Side-chain changes in a minibinder against a bacterial antirestriction protein

Target antirestriction protein: MTTTSTSVIYCERLSDQLRVKHTADLFGIHFPMRLEPTIFGLAGQLSPDYDGGFWHFHALSNGGFYMAPARDTKFSVLSENGFDGSMSADAFGITVCLYAYSLLAFREDAFAEVCAEHFHLLRMLALNHIEATSILAAID

Starting binder, 92 residues: NKALDKAMDKVEKEVDKAVDKLKKNPDKADEIIEKLIDKIEKIAEKQDPTDFILKLQEILDKLVDKQGLDAKQIKGDPPDLEGILQIIVKRQ

Backbone model:
Amino acid sequence: MTTTSTSVIYCERLSDQLRVKHTADLFGIHFPMRLEPTIFGLAGQLSPDYDGGFWHFHALSNGGFYMAPARDTKFSVLSENGFDGSMSADAFGITVCLYAYSLLAFREDAFAEVCAEHFHLLRMLALNHIEATSILAAID
Amino acid sequence: NKALDKAMDKVEKEVDKAVDKLKKNPDKADEIIEKLIDKIEKIAEKQDPTDFILKLQEILDKLVDKQGLDAKQIKGDPPDLEGILQIIVKRQ
């Protein structure tokens, strides 16, 4: 039996100067070598609207992390589970990162354990997101 | 630092070899890229992650320039090694 969360998870957008240090602290060299490429690949697979561009990095107050396209547009998302919907760039980023963490968590290495923990931390944010219904349906 | 410089020299040589292989055998791109990623991760094991990543970004910028790639063709920003290599494969 767990209590419902009474603490709010907030996000802080990382400054350009902190992006490398913060992601290196969380993920080591696996961020540029494994996580980032997985995120970019999945973004292209999940949405015909994704064509590259800059991403904002977000640190969560619970120690989690996600990144999202730095665009003020909606993304059509088509997932293999049948979800077909539209979501903001922020929700799209969370969705893509949850997929990426889940995919990498199936590996049999120490980075898989890191990704499994980060999936959990990011999912806690997603449960209270204004677009939670779409995010959760897309990753189901 | 001298150890990091030697590591990055090795990374750059492995990237150059992989680019040559990709141009000759684009059908085997996934295998070539995965092996390169494994090699780079192994080289990076003894290095400070932040310092290594910053130097890697310099190598990636240089690679983009050497291959004459348009920044708009790169699907990620910041660009990643695999993304750059996939564009090189696509141009074959």
């Amino acid at each position: 039996m767990t209590t419902t969360s009474t603490s709010v998870i907030y996000c802080e957008r990382l400054s350009d100067q902190l992006r490398v240090k913060h992601t290196a602290d969380l993920f080591g060299i696996h961020f540029p070598m494994r996580l980032e490429p997985t995120i970019f690949g999945l973004a292209g697979q999940l949405s015909p609207d994704y064509d590259g561009g800059f991403w904002h990095f977000h640190a969560l107050s619970n120690g989690g992390f996600y990144m999202a396209p730095a665009r003020d547009t909606k993304f059509s998302v088509l997932s293999e589970n049948g979800f077909d919907g539209s979501m903001s760039a922020d929700a799209f980023g969370i969705t893509v990162c949850l997929y990426a963490y889940s995919l990498l968590a199936f590996r049999e290495d120490a980075f898989a354990e890191v990704c499994a923990e980060h999936f959990h931390l990011l999912r806690m944010l997603a449960l209270n997101h204004i677009e939670a219904t779409s995010i959760l349906a897309a990753i189901d | 630092n001298k150890a990091l410089d030697k590591a990055m020299d090795k990374v750059e040589k492995e990237v150059d070899k992989a680019v040559d292989k990709l141009k000759k055998n684009p059908d085997k791109a996934d295998e070539i890229i995965e092996k390169l990623i494994d090699k780079i991760e192994k080289i990076a094991e003894k290095q400070d992650p932040t310092d290594f990543i910053l130097k890697l970004q310099e190598i990636l910028d240089k690679l983009v320039d050497k291959q004459g790639l348009d920044a708009k063709q790169i699907k990620g920003d910041p660009p990643d090694l695999e993304g750059i290599l996939q564009i090189i494969v696509k141009r074959q």

The site is largely helical. The binder's second helix lies against target Ile29, His30, Met33 and Arg34, and its third helix meets the target between Val20 and Pro32. The binder loop that follows reaches target Pro37, Phe40, Tyr50, Gly53 and Phe54.

All structures and binding effects here are computed predictions, not experimental findings. Each candidate is made from the incumbent, the best design so far, and its changes are carried forward only if it displaces that design.

The first candidate combines D38Q and P49V. Binder Asp38, in the second helix, forms a salt bridge with target Arg34, while binder Pro49, in the third, rests on target Gly28. Predicted affinity after these changes stands above that of the starting design, and both are kept. Gln38 only grazes the arginine, Val49 still meets the glycine, and binder Leu56 loses contact with target Pro32. That salt bridge appears dispensable, but the contacts do not explain the gain, and neither change can be credited alone.

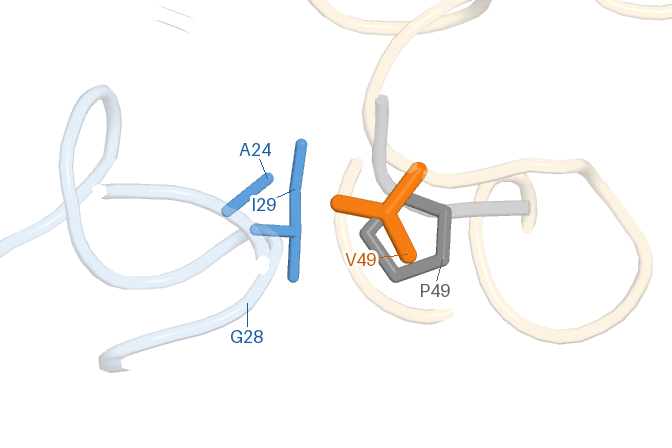
P49V beside target Ala24, Gly28 and Ile29, with the old side chain in gray, the new one in orange and target residues in blue. These views use one predicted model apiece and draw its polar contacts as dashes; some don't hold up in repeat predictions, and the text doesn't count them.

D80T alters a binder loop aspartate that lies against target Pro37 and Phe40. With this change, modelled binding goes up, and Thr80 joins Gln38 and Val49 in the incumbent. The threonine keeps both contacts and adds target Glu36. A neutral side chain with a methyl group probably suits two nonpolar rings and an acidic neighbor better than a carboxylate does.

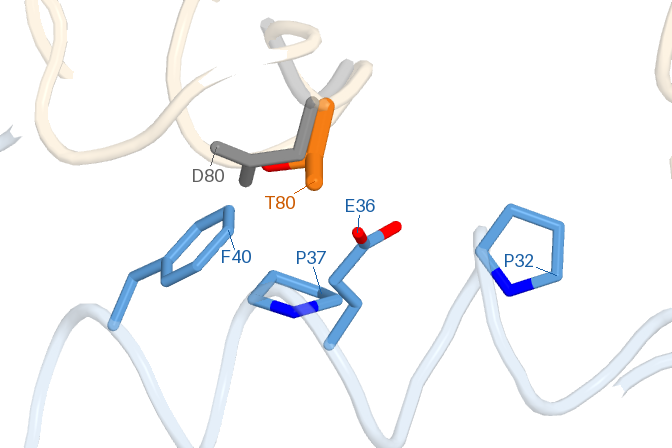
D80T with target Pro32, Glu36, Pro37 and Phe40.

The next candidate pairs I37W with G76L. Binder Ile37 sits against target Met33 and Arg34, and binder loop residue Gly76 skims target Phe40, Tyr50, Gly52 and Gly53. Predicted binding strength is far lower than for the incumbent. Trp37 keeps the same partners and Leu76 leans on Phe40, but binder Glu41 and Ala44 both lose target Ile29, and Glu41 also loses its packing against target His30. The bulky indole may pry the second helix away, although losing a flexible glycine could also be costly.

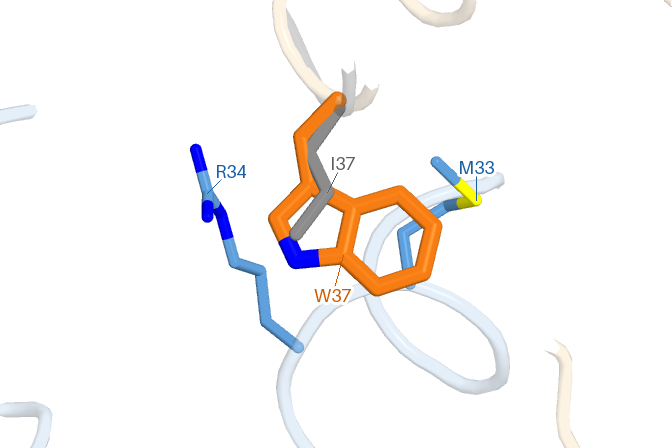
I37W with target Met33 and Arg34.

V89A shortens a valine in the binder's fourth helix that has no lasting contact with the target. It is expected to leave binding about as it is, so the valine stays. Alanine makes no lasting contact either, consistent with a position outside the interface.

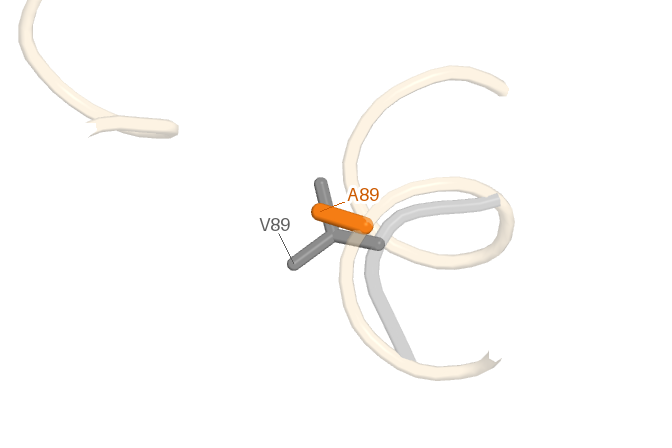
V89A, with no target residue close enough to be drawn.

In the binder loop, D77S replaces an aspartate that touches target Phe54 and shares a backbone hydrogen bond with target Gly53. The modelled interface becomes neither appreciably stronger nor weaker. Serine gives up the phenylalanine contact but keeps the hydrogen bond, which needs no side-chain atoms and may be what matters here.

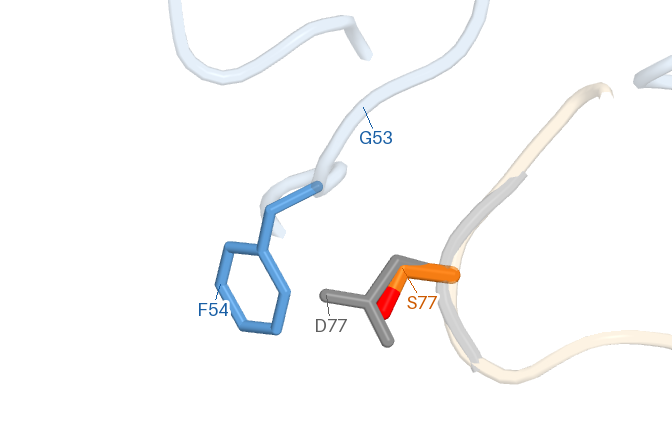
D77S with target Gly53 and Phe54.

V49Y puts an aromatic ring where the incumbent's valine meets target Ala24, Gly28 and Ile29. The computed comparison places it roughly level with the incumbent. Tyr49 retains the latter two contacts, and binder Ile53 picks up target Ile29. There seems to be room for a large side chain, but no reward for it.

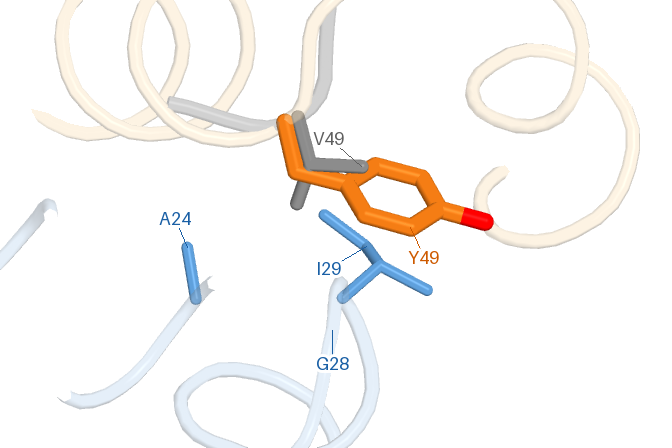
V49Y with target Ala24, Gly28 and Ile29.

E41D and T80N are made together. Binder Glu41, in the second helix, lies along target Ile29, His30 and Met33, with a hydrogen bond to His30 and a salt bridge to Arg34; binder Thr80 touches target Glu36, Pro37 and Phe40. Predicted affinity stands far below that of the incumbent. Asp41, one methylene shorter, loses both polar bonds and most of its packing, while Asn80 loses Glu36. New contacts from binder Lys75 and Gly76 to target Tyr50, and from binder Ile53 to target Ile29, do not compensate. An unpaired charge beside nonpolar residues is a plausible cause, but the two changes are not separated.

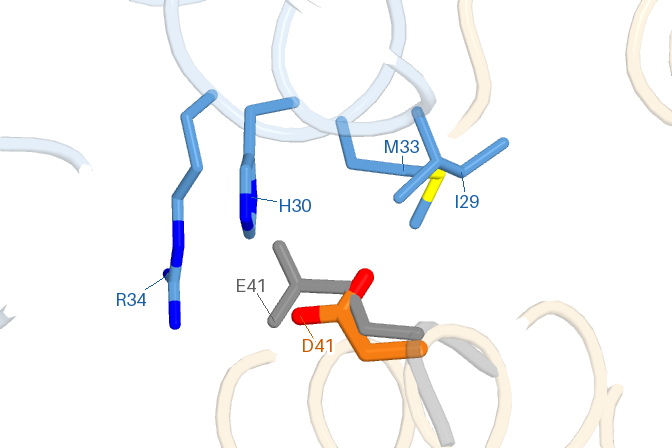
E41D with target Ile29, His30, Met33 and Arg34.

Another candidate carries A44L and E82M. Binder Ala44, in the second helix, touches target Ile29, and binder Glu82, in the fourth, touches target Pro37. With both changes, predicted binding goes down sharply. Each new residue keeps its partner, but binder Glu41 loses Ile29. Leucine may be too large for the alanine's space, though a cost from the methionine cannot be excluded.

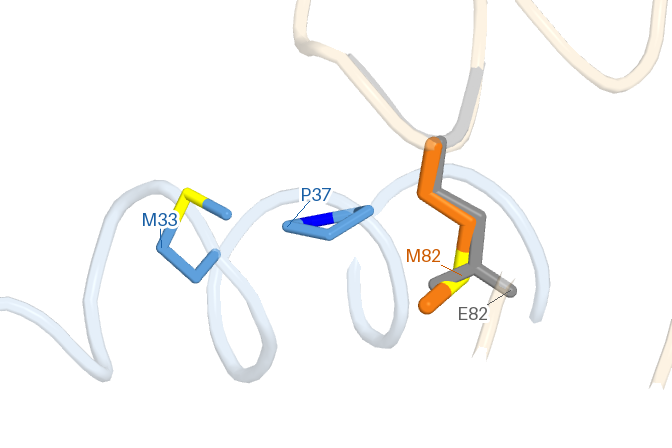
E82M with target Met33 and Pro37.

V49A trims the binder valine that covers target Ala24, Gly28 and Ile29. Computed binding strength seems level with the incumbent's. Ala49 reaches only the glycine, and binder Glu41 loses Ile29, but binder Ile53 takes up both Ala24 and Ile29. This neighbor may make up for the smaller side chain.

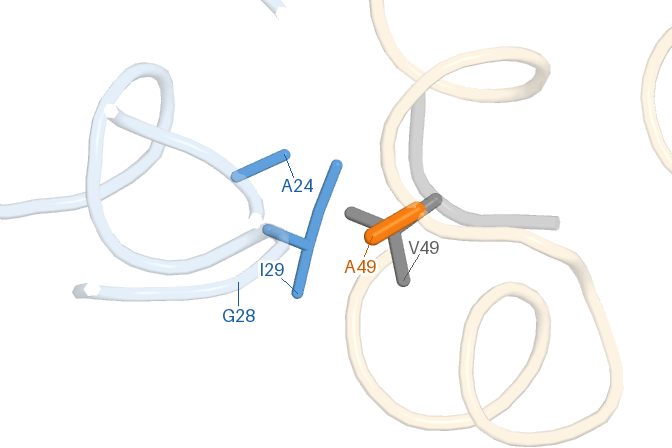
V49A with target Ala24, Gly28 and Ile29.

T50E and Q57I both fall in the binder's third helix, where Thr50 brushes target Val20, Lys21 and Ala24, and binder Gln57 just reaches Val20. The pair is expected to leave binding essentially unchanged. Glu50 settles against the lysine without a salt bridge, Ile57 remains marginal, and binder Ile53 gains target Ile29. Both changed positions are probably too peripheral to matter much.

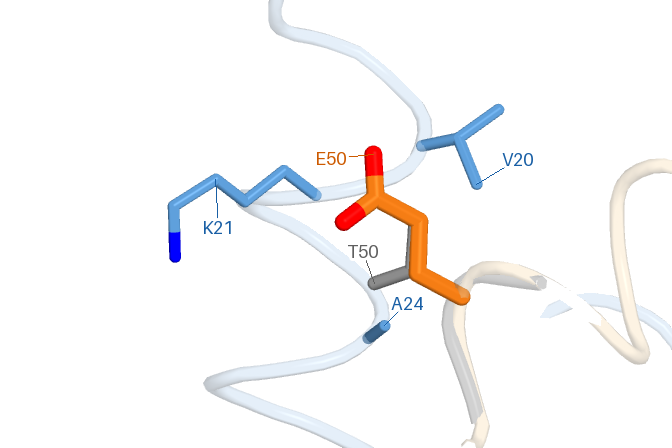
T50E with target Val20, Lys21 and Ala24.

E41V removes the binder glutamate that bonds to target His30 and Arg34 and lies along Ile29, His30 and Met33. The predicted interface is about as strong as before. Val41 keeps only the packing against Ile29 and His30, so the polar bonds appear not to be essential. Nonpolar contact may offset their loss, whereas the earlier aspartate keeps the charge while scarcely reaching the target.

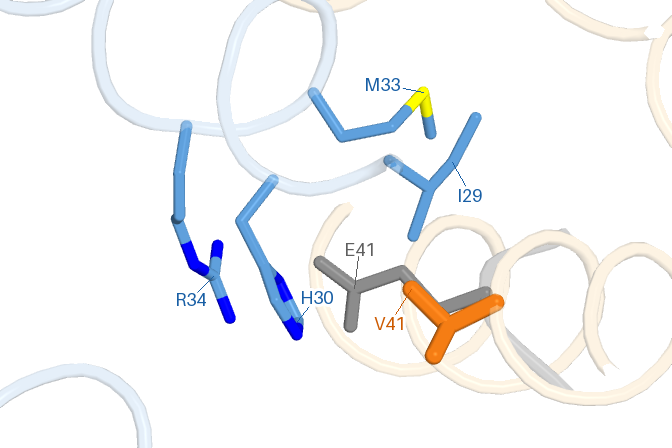
E41V with target Ile29, His30, Met33 and Arg34.

P78R is combined with E82V. Binder loop residue Pro78 has glancing contact with target Arg19, Glu36 and Phe40, and binder Glu82 rests on target Pro37. The prediction places this candidate about level with the incumbent. Arg78 only skims Phe40 and Val82 keeps Pro37. Binder Asp77 gains a salt bridge to target Arg19, and binder Ile53 gains target Ile29, with no net benefit; an exposed ion pair may do little more than repay the water it displaces.

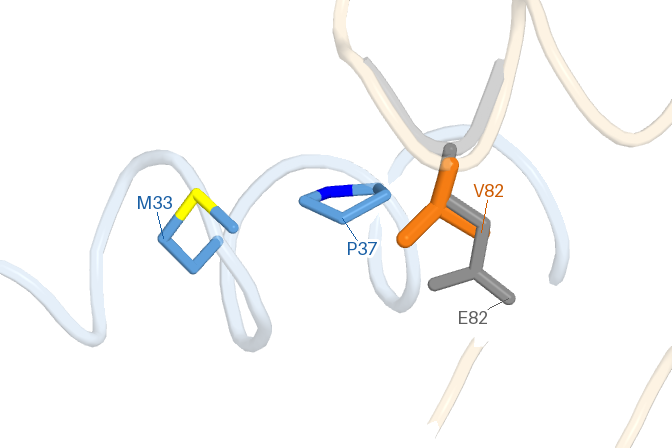
E82V with target Met33 and Pro37.

D77Q lengthens and neutralizes the binder aspartate that bonds to the backbone of target Gly53 and touches Phe54. Modelled affinity stands about level with that of the incumbent. Glutamine preserves both interactions and also lies against the glycine. Aspartate, serine and glutamine fare alike, which suggests that this position works through its backbone.

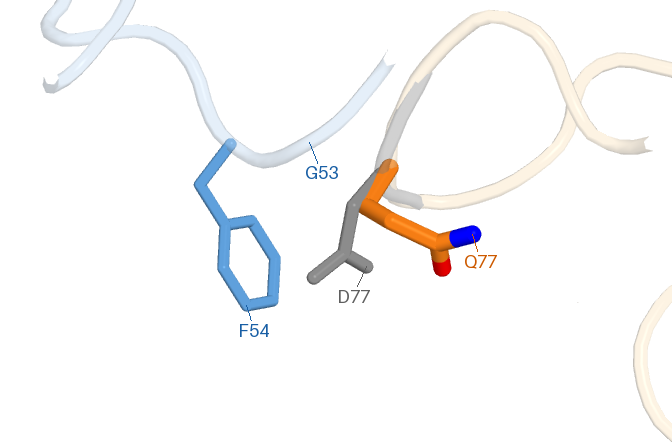
D77Q with target Gly53 and Phe54.

F52R replaces a phenylalanine in the binder's third helix that presses against target Ile29. With arginine here, predicted binding goes down steeply. The binder adopts a different pose, in which Arg52 forms a salt bridge with target Glu12. The ring probably helps hold the original hydrophobic arrangement together, a job for which a charged side chain is poorly suited.

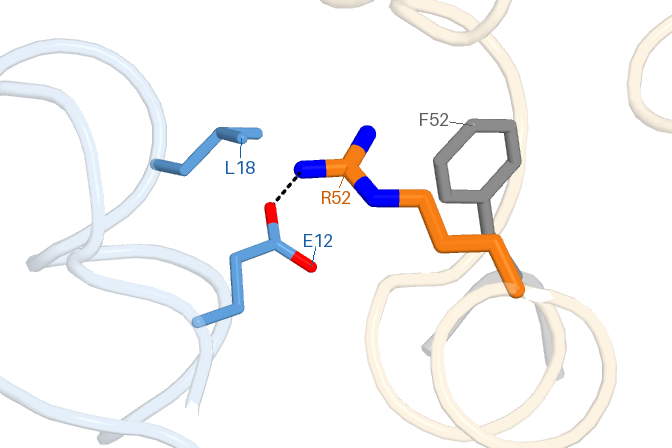
F52R with target Glu12 and Leu18, the old binder laid onto the new pose.

K75R and E82A come next. Binder loop residue Lys75 lightly touches target Phe40, Tyr50 and Gly52, while binder Glu82 meets target Pro37. Predicted binding strength seems much the same as the incumbent's. Arg75 makes a backbone hydrogen bond to Tyr50, and Ala82 still reaches the proline. That contact survives with every residue tried at 82, so it apparently asks little of the side chain.

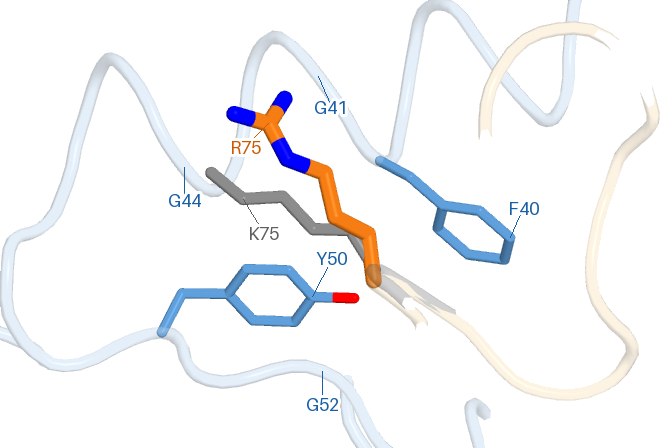
K75R with target Phe40, Gly41, Gly44, Tyr50 and Gly52.

V49I adds one carbon to the binder valine facing target Ala24, Gly28 and Ile29. It is expected to leave binding about where it is. Ile49 keeps the first two contacts. Since alanine, valine, isoleucine and tyrosine all serve, this position probably sits at an open edge of the site.

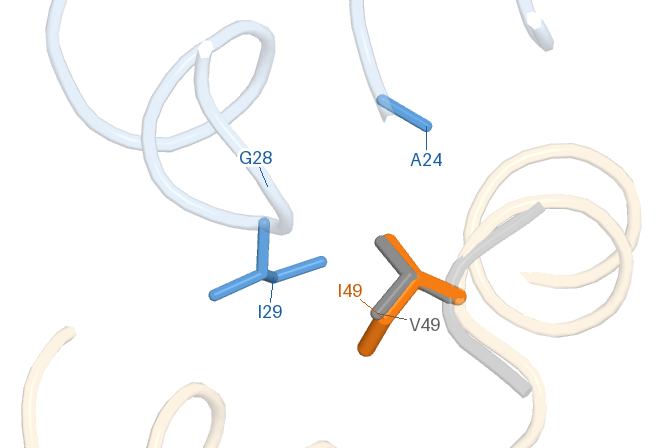
V49I with target Ala24, Gly28 and Ile29.

I59V and I74L alter two binder isoleucines: Ile59, in the third helix, has no persistent target contact, and Ile74, in the loop, grazes target Gly52. The computed interface becomes neither clearly stronger nor weaker. Val59 stays away from the target, Leu74 skims target Asp51 and Gly52, and binder Ile53 gains target Ile29. Such conservative changes presumably disturb little.

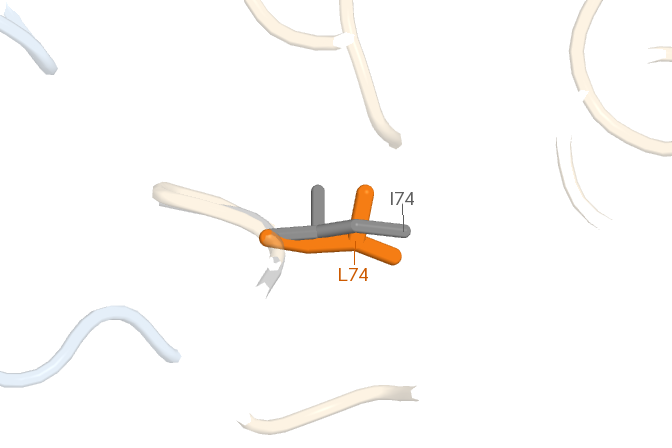
I74L, with no target residue close enough to be drawn.

A44I enlarges the binder alanine that touches target Ile29. The prediction places it below the incumbent. Ile44 keeps that partner, and binder Phe52, Ile53 and Leu56 gain target Met33, Ala24 and Pro32, respectively, so the contacts alone do not explain the decline. Together with the leucine-bearing candidate, the result suggests that a small residue fits best; a beta-branched side chain is also less favorable in a helix.

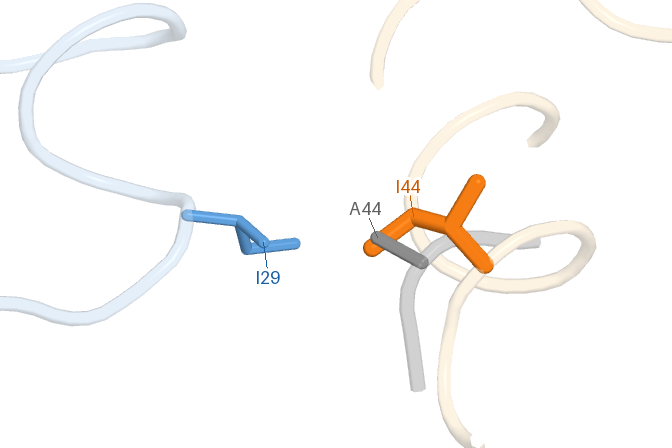
A44I with target Ile29.

I37M is paired with Q57S. Binder Ile37 lies against target Met33 and Arg34, and binder Gln57 scarcely reaches target Val20. Predicted affinity stands below that of the incumbent. Met37 keeps only Met33, Ser57 has no lasting contact, and binder Glu41 loses target Ile29. Both replacements of Ile37 accompany that loss, hinting that its compact shape helps seat the helix, although neither is tested alone.

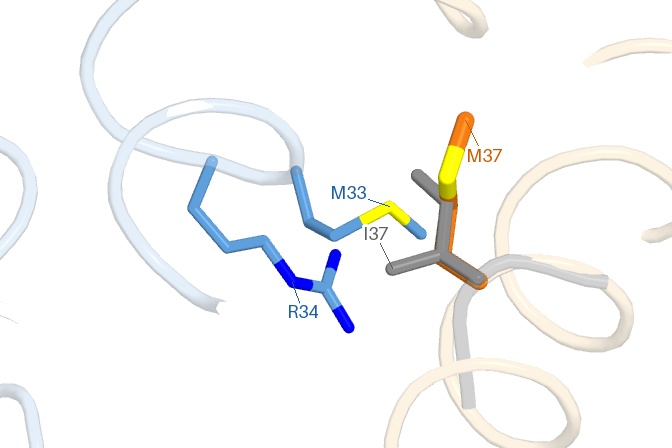
I37M with target Met33 and Arg34.

The best design overall is the second candidate, which carries D38Q, P49V and D80T. It is predicted to bind far better than the starting design, and its interface is modelled with confidence.

Final binder: NKALDKAMDKVEKEVDKAVDKLKKNPDKADEIIEKLIQKIEKIAEKQDVTDFILKLQEILDKLVDKQGLDAKQIKGDPPTLEGILQIIVKRQ

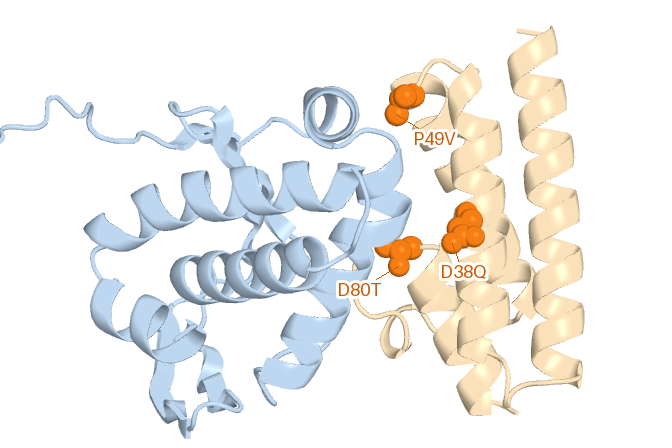
The final complex, with the target in pale blue, the binder in pale orange and the side chains that differ from the start as orange spheres.

Against this target, the predictions favor a closely fitted hydrophobic face. Binder Ile37 and Ile40 cover target Met33, binder Ala44 and Phe52 meet target Ile29, and binder Ile53 and Leu54 cover target Val20. Single changes support keeping alanine at 44 and phenylalanine at 52; the case for isoleucine at 37 rests on paired changes, and 40, 53 and 54 are untested. Also untested is binder Glu34, which forms salt bridges with target Arg34 and Arg107.

Binder position 41 accepts a glutamate long enough to reach its polar partners or a nonpolar valine. In the loop, the predictions favor threonine over aspartate at 80, beside target Glu36, Pro37 and Phe40, while binder position 77 holds its backbone bond to target Gly53 with varied side chains. Position 49 tolerates a range of sizes. What the predictions disfavor is arginine at 52, added bulk at 44 and, less certainly, tryptophan or methionine at 37 and a short acid at 41.